Sixteen-helix groove: reading a nanobody interface one substitution at a timeThat title line is wrong, so please discard it. The document starts here.

Reading a nanobody interface, one substitution at a time

The target is a predicted transcriptional regulator from Burkholderiales, and the binder is a nanobody, a small single-domain antibody. Every structure and every outcome below is computed by a model; nothing has been measured in a lab. Residues are numbered sequentially along each chain as shown.

Target: MSMIRAIRDRLGDTQTQLAQGMGCSQSNVSLYEKGQTVPPSAAKALIAYATTKGVKVTFEDIYGEASHGSAALVSLAPQKGARA
Starting nanobody: EVQLVESGGGVVQPGGSLRLSCAASGSTGRISFAAWYRQAPGKQRELVALINSRNFATSADSVKGRFTISRVNAKDTVYLQMNSLRPEDTALYYCYMLFEYRGVTADYWGQGTLVTVSS

Co-folded model of the target and the binder:
């Protein structure tokens, strides 16, 4: 089972619904579920979208490897607390 | 560089409405994803609403049906329409934008605009 499919199951979404929430096509979601690399912008959009549905998704959830490998791929940090 | 300027905050009575705006200046590329966050005193910052590059807009459960995010592509501007305001909506509201140009992304935060709902 792909990382993106597992996330979609947690959200209770169809591929079309997830694509709408992420700002991409249904075909993009299908390819991500088959192992295509999720771009950083799509990953950030997925995390934010999941949050609006009450589901916490991390970069580790999306990229699926030990945090050191996933952290290198996701140098774009997840959303955090206060900003200056 | 890119600066996000929020406006529209203020003091309002419960049940009232406000419209926040956030305009980007000096931006290059397009808004891939934009959002509003808020932080009340003593609480963690929370996502309020988002809008993506395909104009899909949605709000967090706590404000669903009351707050609506929108955007104007030509001006790199996003809005938050806030209706039926409640005292628990009192917070500092932050604009967030993720820009993309030729595959490179950069994100920016506004400094925040205060919304006070006094009863």
């Amino acid at each position: 089972m792909s990382m993106i499919r597992a996330i979609r199951d947690r959200l209770g979404d169809t591929q079309t619904q997830l694509a709408q929430g992420m700002g991409c096509s249904q075909s993009n979601v299908s390819l991500y579920e088959k192992g295509q690399t999720v771009p950083p912008s799509a990953a950030k959009a997925l995390i934010a979208y999941a949050t609006t549905k009450g589901v916490k998704v991390t970069f580790e959830d999306i990229y699926g490897e030990a945090s050191h490998g996933s952290a290198a791929l996701v140098s774009l940090a997840p959303q955090k607390g206060a900003r200056a | 560089e890119v600066q996000l300027v929020e406006s529209g905050g203020g003091v309002v009575q419960p049940g009232g409405s406000l419209r926040l705006s956030c305009a980007a200046s000096g931006s290059t590329g397009r808004i891939s994803f934009a959002a509003w966050y808020r932080q009340a005193p003593g609480k963690q910052r929370e996502l309020v609403a988002l809008i993506n590059s395909r104009n899909f807009a949605t709000s967090a459960d706590s404000v669903k049906g009351r707050f609506t995010i929108s955007r104007v592509n030509a001006k790199d501007t996003v809005y938050l329409q806030m209706n039926s305001l409640r005292p628990e909506d009192t917070a500092l509201y932050y604009c967030y934008m993720l820009f993309e140009y030729r595959g490179v992304t950069a994100d920016y935060w506004g400094q925040g605009t205060l919304v006070t709902v006094s009863s």

In the modelled complex, the nanobody's second loop, CDR2, does much of the work. Binder L50 rests on target A48, Y49 and T52, while N52 hydrogen-bonds to the backbone of target Q20 and G21. R54 lies over target G23, C24 and S25, F56 covers Q20, G21 and Y49, and T58 touches T52. From CDR1, F33 meets target A48. From CDR3, L98 contacts target S41 and K44, and D107 forms a salt bridge with K44. Framework residue L47 adds contacts with A48, T51 and T52. One awkward spot is binder R45, which sits near target R83, a like charge. This design is the first incumbent; each candidate is compared with the incumbent of its moment and replaces it only if it ranks higher.

Would N52→Q with R54→W, both in CDR2, leave the binder binding the target any differently from the incumbent? Yes, more weakly, by prediction, so the incumbent stays. N52 had its hydrogen bonds to target Q20 and G21, and R54 its contacts with G23, C24 and S25; the model no longer places either new side chain confidently. The longer Q and bulky W may fit less well, but the pair cannot be separated.

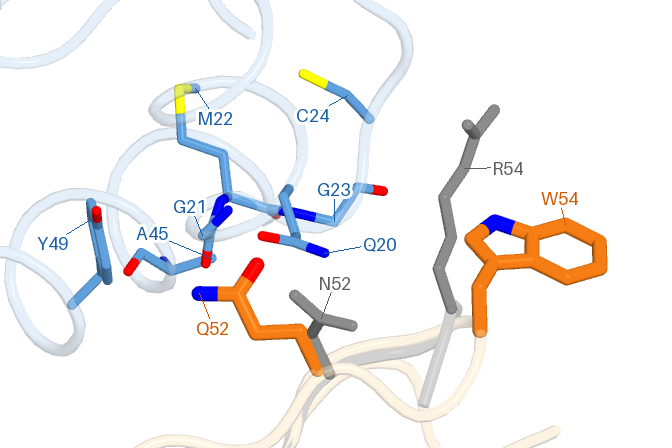
N52→Q and R54→W laid onto the earlier pose, near target Q20, G21, G23 and C24, with old side chains gray, new ones orange and target residues blue. The close-ups each come from a single predicted structure, whose polar contacts are dashed; the text counts only contacts that most of the models share.

Is the R54→T candidate a gain or a loss for binding? Seemingly a loss, the model suggests, and the incumbent is kept. R54 covers target G23, C24 and S25 in CDR2, whereas T54 has no reliable placement. T is shorter and uncharged, so lost reach or charge may be the reason.

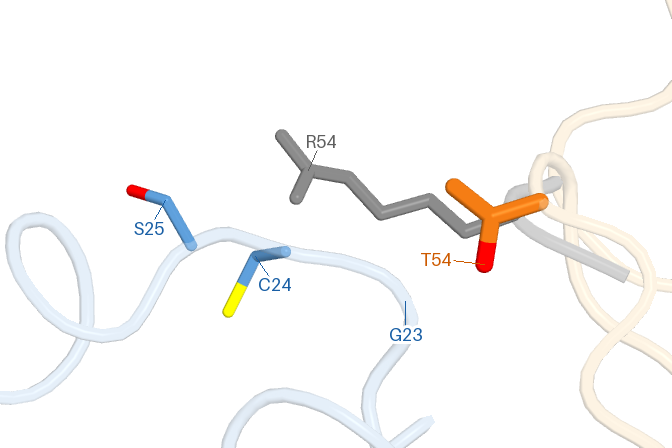
R54→T beside target G23, C24 and S25.

If we swap Y96→I into CDR3, does the binder hold onto the target any differently? Yes, it is predicted to lose hold, and the incumbent remains. Y96 makes only a marginal contact with target K44, and the pose of I96 is uncertain. So slight a contact does not explain the result.

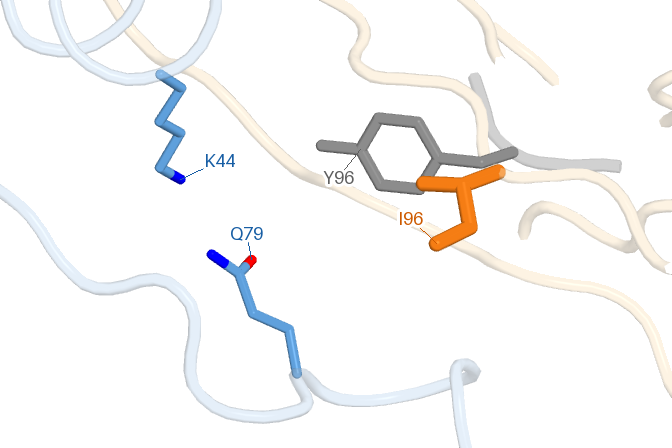
Y96→I with target K44 and Q79.

How should L98→Q, in CDR3, be ranked against the incumbent? Below it, according to the prediction, so nothing is carried forward. L98 rests against target S41 and K44; with Q98 the model gives no trustworthy interface. Replacing a greasy side chain with a polar one plausibly costs packing here.

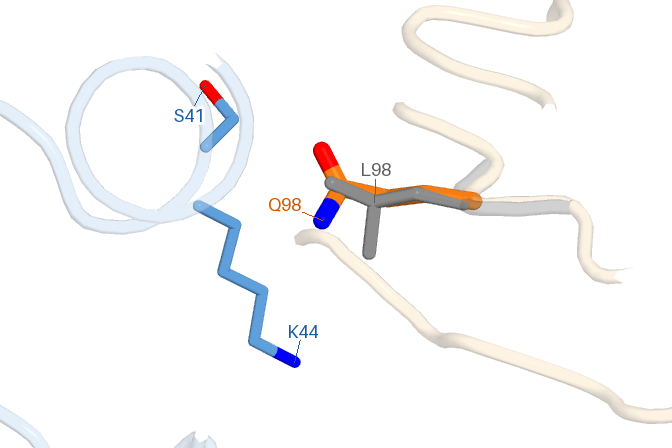
L98→Q laid onto the earlier pose, with target S41 and K44.

Would R54→A leave the binder binding any differently from the incumbent? Yes, more weakly, in the model's estimate, and the incumbent stands. The contacts at stake are again those of R54 with target G23, C24 and S25. A54 is too small to replace much of that surface, a likely reason for the drop, though its own pose is unclear.

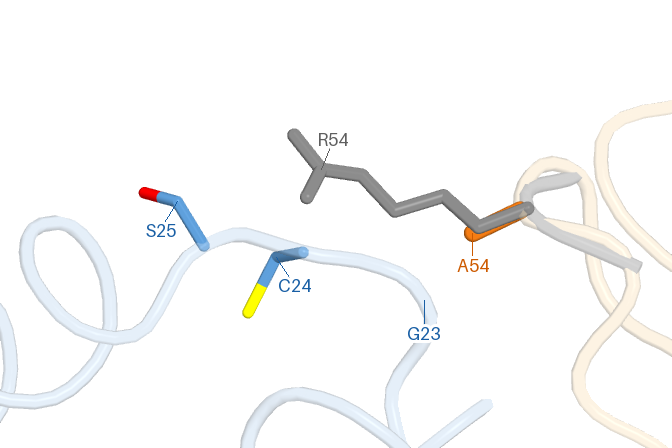
R54→A laid onto the earlier pose, with target G23, C24 and S25.

Do R54→S and F56→D, together in CDR2, look like a gain or a loss? Seemingly a loss, as predicted, and the incumbent is unchanged. R54 touches target G23, C24 and S25, and F56 covers Q20, G21 and Y49; neither replacement is placed with confidence. D swaps an aromatic ring for a negative charge, which may suit that patch poorly, but the two effects are mixed.

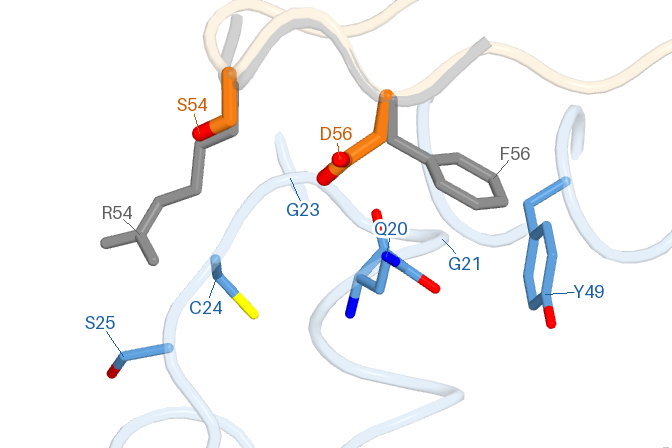
R54→S and F56→D laid onto the earlier pose, with target Q20, G21, G23, C24, S25 and Y49.

If we swap in R54→K and F56→Y, does the binder hold on any differently? Yes, it is expected to lose hold, so the incumbent continues. These are conservative changes: K keeps the positive charge and Y keeps the ring. Even so, the model finds no dependable pose for the new side chains against the target surface that R54 and F56 covered. The contacts do not show which change matters.

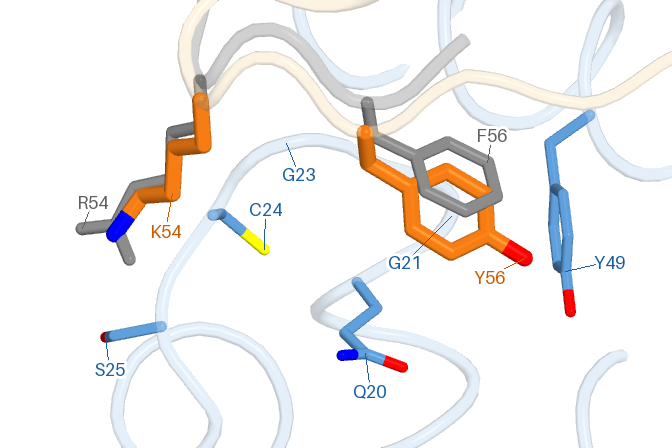
R54→K and F56→Y near target Q20, G21, G23, C24, S25 and Y49.

Where does F33→D, in CDR1, rank against the incumbent? Below it, the model predicts, and the substitution is dropped. F33 packs against target A48, while D33 has no confidently modelled contact. A charged side chain is probably a poor substitute for an aromatic one beside this small, nonpolar residue.

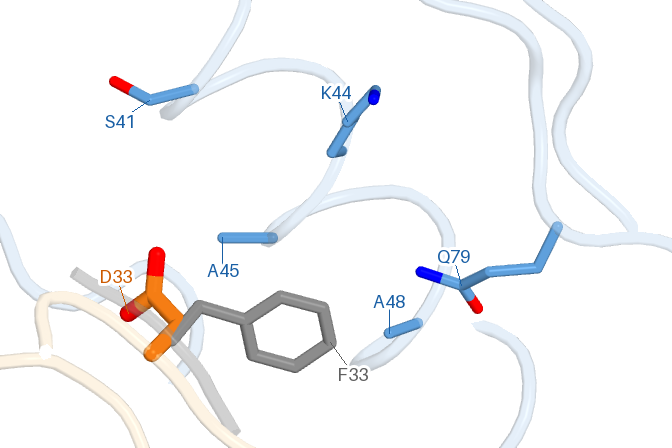
F33→D laid onto the earlier pose, with target S41, K44, A45, A48 and Q79.

Would D107→P, in CDR3, leave the binder binding any differently? Yes, more weakly, by the model's reckoning, and the incumbent is retained. D107 pairs its negative charge with target K44 in a salt bridge. P107 carries no charge, so losing that pairing is a likely cause, although the new interface is itself uncertain.

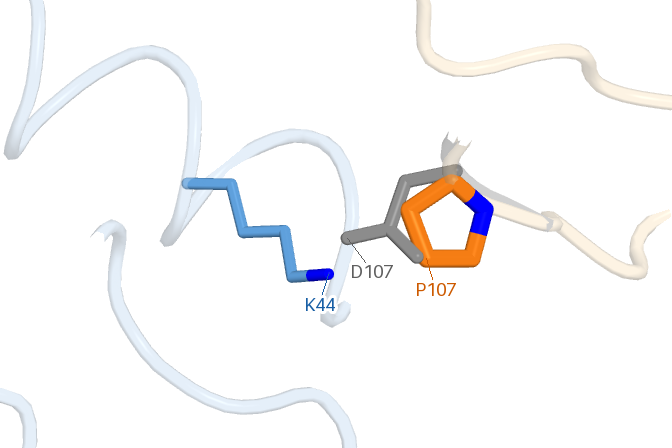
D107→P laid onto the earlier pose, with target K44.

Are F33→Y in CDR1 and T105→K in CDR3, taken together, a gain or a loss? Seemingly a loss, again as a prediction, and the incumbent holds its place. F33 packs on target A48, and T105 only grazes S41; neither new residue settles into a confident pose. K105 brings positive charge to the region of target K44, which may be unwelcome, but F33→Y could equally contribute.

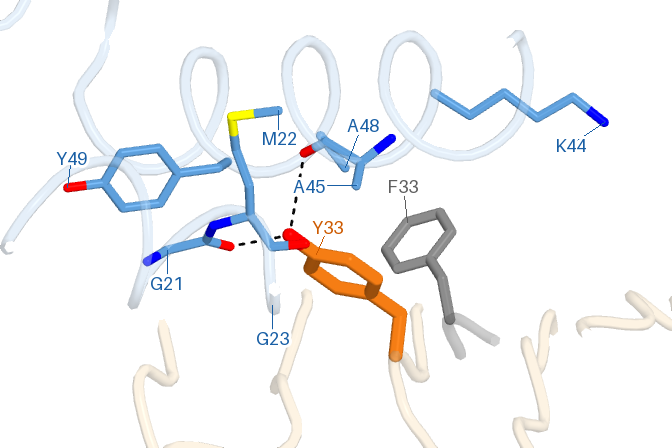
F33→Y near target K44, A45, A48 and Y49.

If we swap L50→N into CDR2, does the binder hold on any differently? Yes, it loses hold in the prediction, so L50 stays. L50 packs on target A48, Y49 and T52, and N50 gives no secure replacement for those contacts. A polar side chain probably suits this packing position less well.

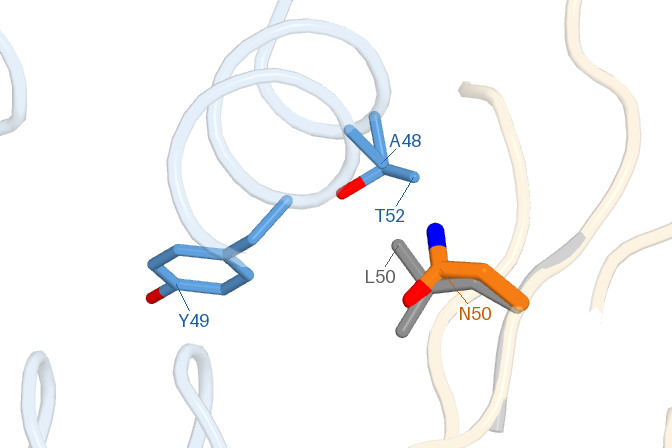
L50→N laid onto the earlier pose, with target A48, Y49 and T52.

How should L50→H be ranked against the incumbent? Below it, on the computed evidence, and L50 stays once more. The same target trio, A48, Y49 and T52, is involved, and the placement of H50 is not reliable. H is larger than N but also polar, so the loss of greasy packing remains a reasonable inference.

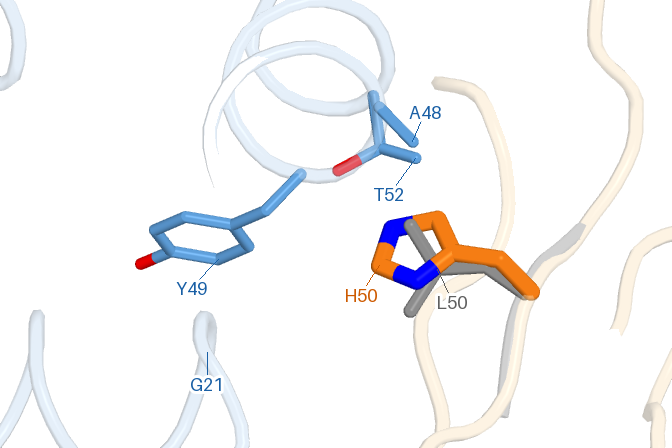
L50→H laid onto the earlier pose, with target G21, A48, Y49 and T52.

Would T58→F in CDR2 with L98→V in CDR3 leave the binder binding any differently? Yes, far more strongly, the model predicts, and this candidate becomes the incumbent. T58 touched only target T52; F58 reaches Q20, G21, Y49 and T52. F56 gives up G21 and Y49, so F58 partly takes over its ground. V98 keeps L98's contacts with S41 and K44. The larger aromatic surface may help, but the pair was not tested apart.

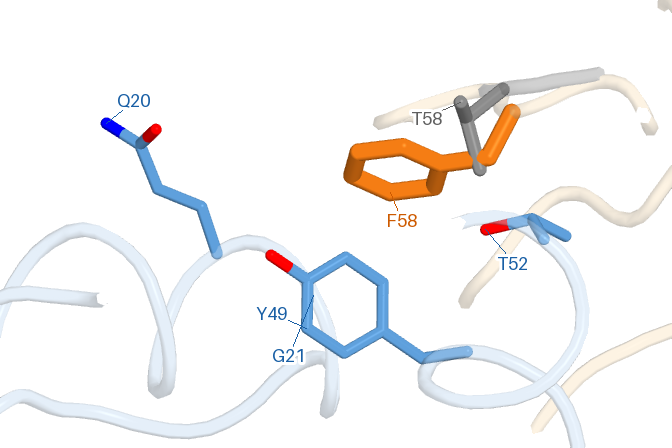
T58→F with target Q20, G21, Y49 and T52.

On this new incumbent, is Y96→L in CDR3 a gain or a loss? Seemingly a gain, by prediction, and it is carried forward. Y96 barely met target K44, and L96 makes no steady contact with the target at all. Elsewhere E100 gains S41 and D107 packs on K44, while V98 loses both S41 and K44. The benefit may be indirect; the contacts do not settle it.

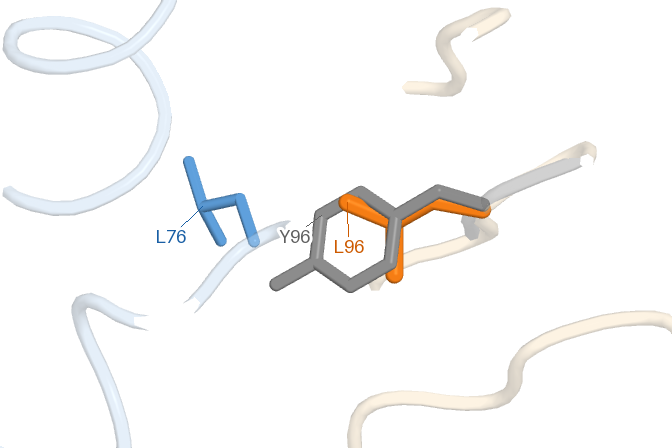
Y96→L, with the old binder laid onto the new pose and target L76 drawn.

If we swap S32→V into CDR1, does the binder hold on any differently? Yes, it is predicted to hold on better, and it becomes the incumbent. S32 hardly met target S41, whereas V32 packs against it. The pose also shifts: R54 gains contact with S25, and D107 loses its packing on K44. V's extra nonpolar surface may help, though the shift blurs the cause.

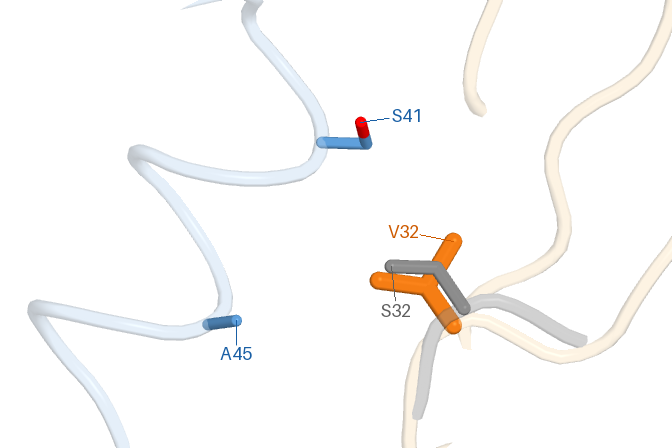
S32→V with target S41 and A45.

Where do N52→I in CDR2 and T105→L in CDR3, made together, rank against the incumbent? Far below it, in the model's view, so neither is kept. N52 hydrogen-bonds to the backbone of target Q20 and G21 and packs on G23. T105 now packs on P40, S41 and K44 and hydrogen-bonds to K44. Neither I nor L has a side chain that can hydrogen-bond, which may explain the drop, but the share of each is unknown.

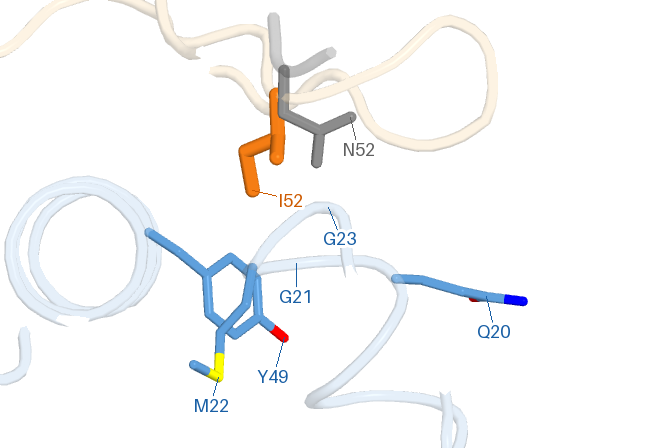
N52→I laid onto the earlier pose, with target Q20, G21, M22, G23 and Y49.

The overall best is therefore the S32→V candidate, which also carries T58→F, L98→V and Y96→L. It is predicted to bind far better than the starting design.

Best design: EVQLVESGGGVVQPGGSLRLSCAASGSTGRIVFAAWYRQAPGKQRELVALINSRNFAFSADSVKGRFTISRVNAKDTVYLQMNSLRPEDTALYYCLMVFEYRGVTADYWGQGTLVTVSS

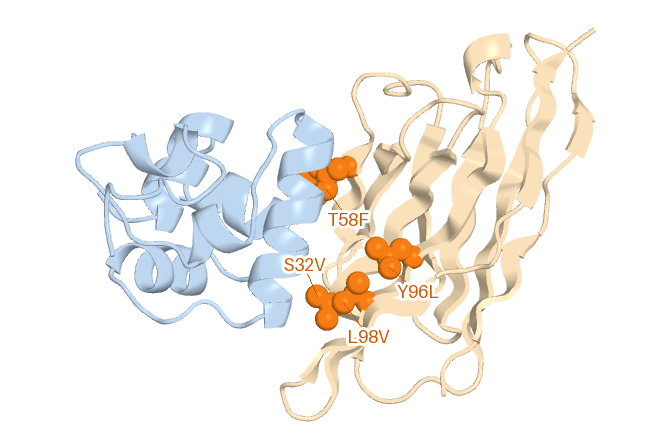
The whole complex, with the target pale blue, the binder pale orange and the side chains that differ from the start shown as orange spheres.

What does this target want from a binder? The predictions favor a greasy, aromatic CDR2 face over target Q20, Y49 and T52. L50 should stay nonpolar, since both polar replacements ranked lower. F at 58 looks promising, though it arrived with L98→V. F56 is best left alone for now, as it was changed only alongside R54.

Beside that face, R54 is worth keeping over target G23, C24 and S25: T and A each ranked lower alone, and S, W and K did so in company. N52 appears valuable for its hydrogen bonds to the target backbone, but both of its tests included a second substitution.

Around target S41 and K44, the predictions favor keeping D107 for its charge pairing and T105 for its contacts, the latter with less certainty because it was never changed alone. V32 adds a small nonpolar contact with S41. F33 should not become D, and the case against Y is weaker because T105→K came with it. At 98, Q ranked lower, while V was tolerated within a successful pair. Position 96 calls for caution: I ranked lower on the starting design and L higher on a later one, with no direct contact to explain either.

In short, the predictions favor nonpolar packing in the middle, matched charge at K44 and hydrogen bonding at Q20 and G21, and they advise against putting polar or charged groups where the binder packs.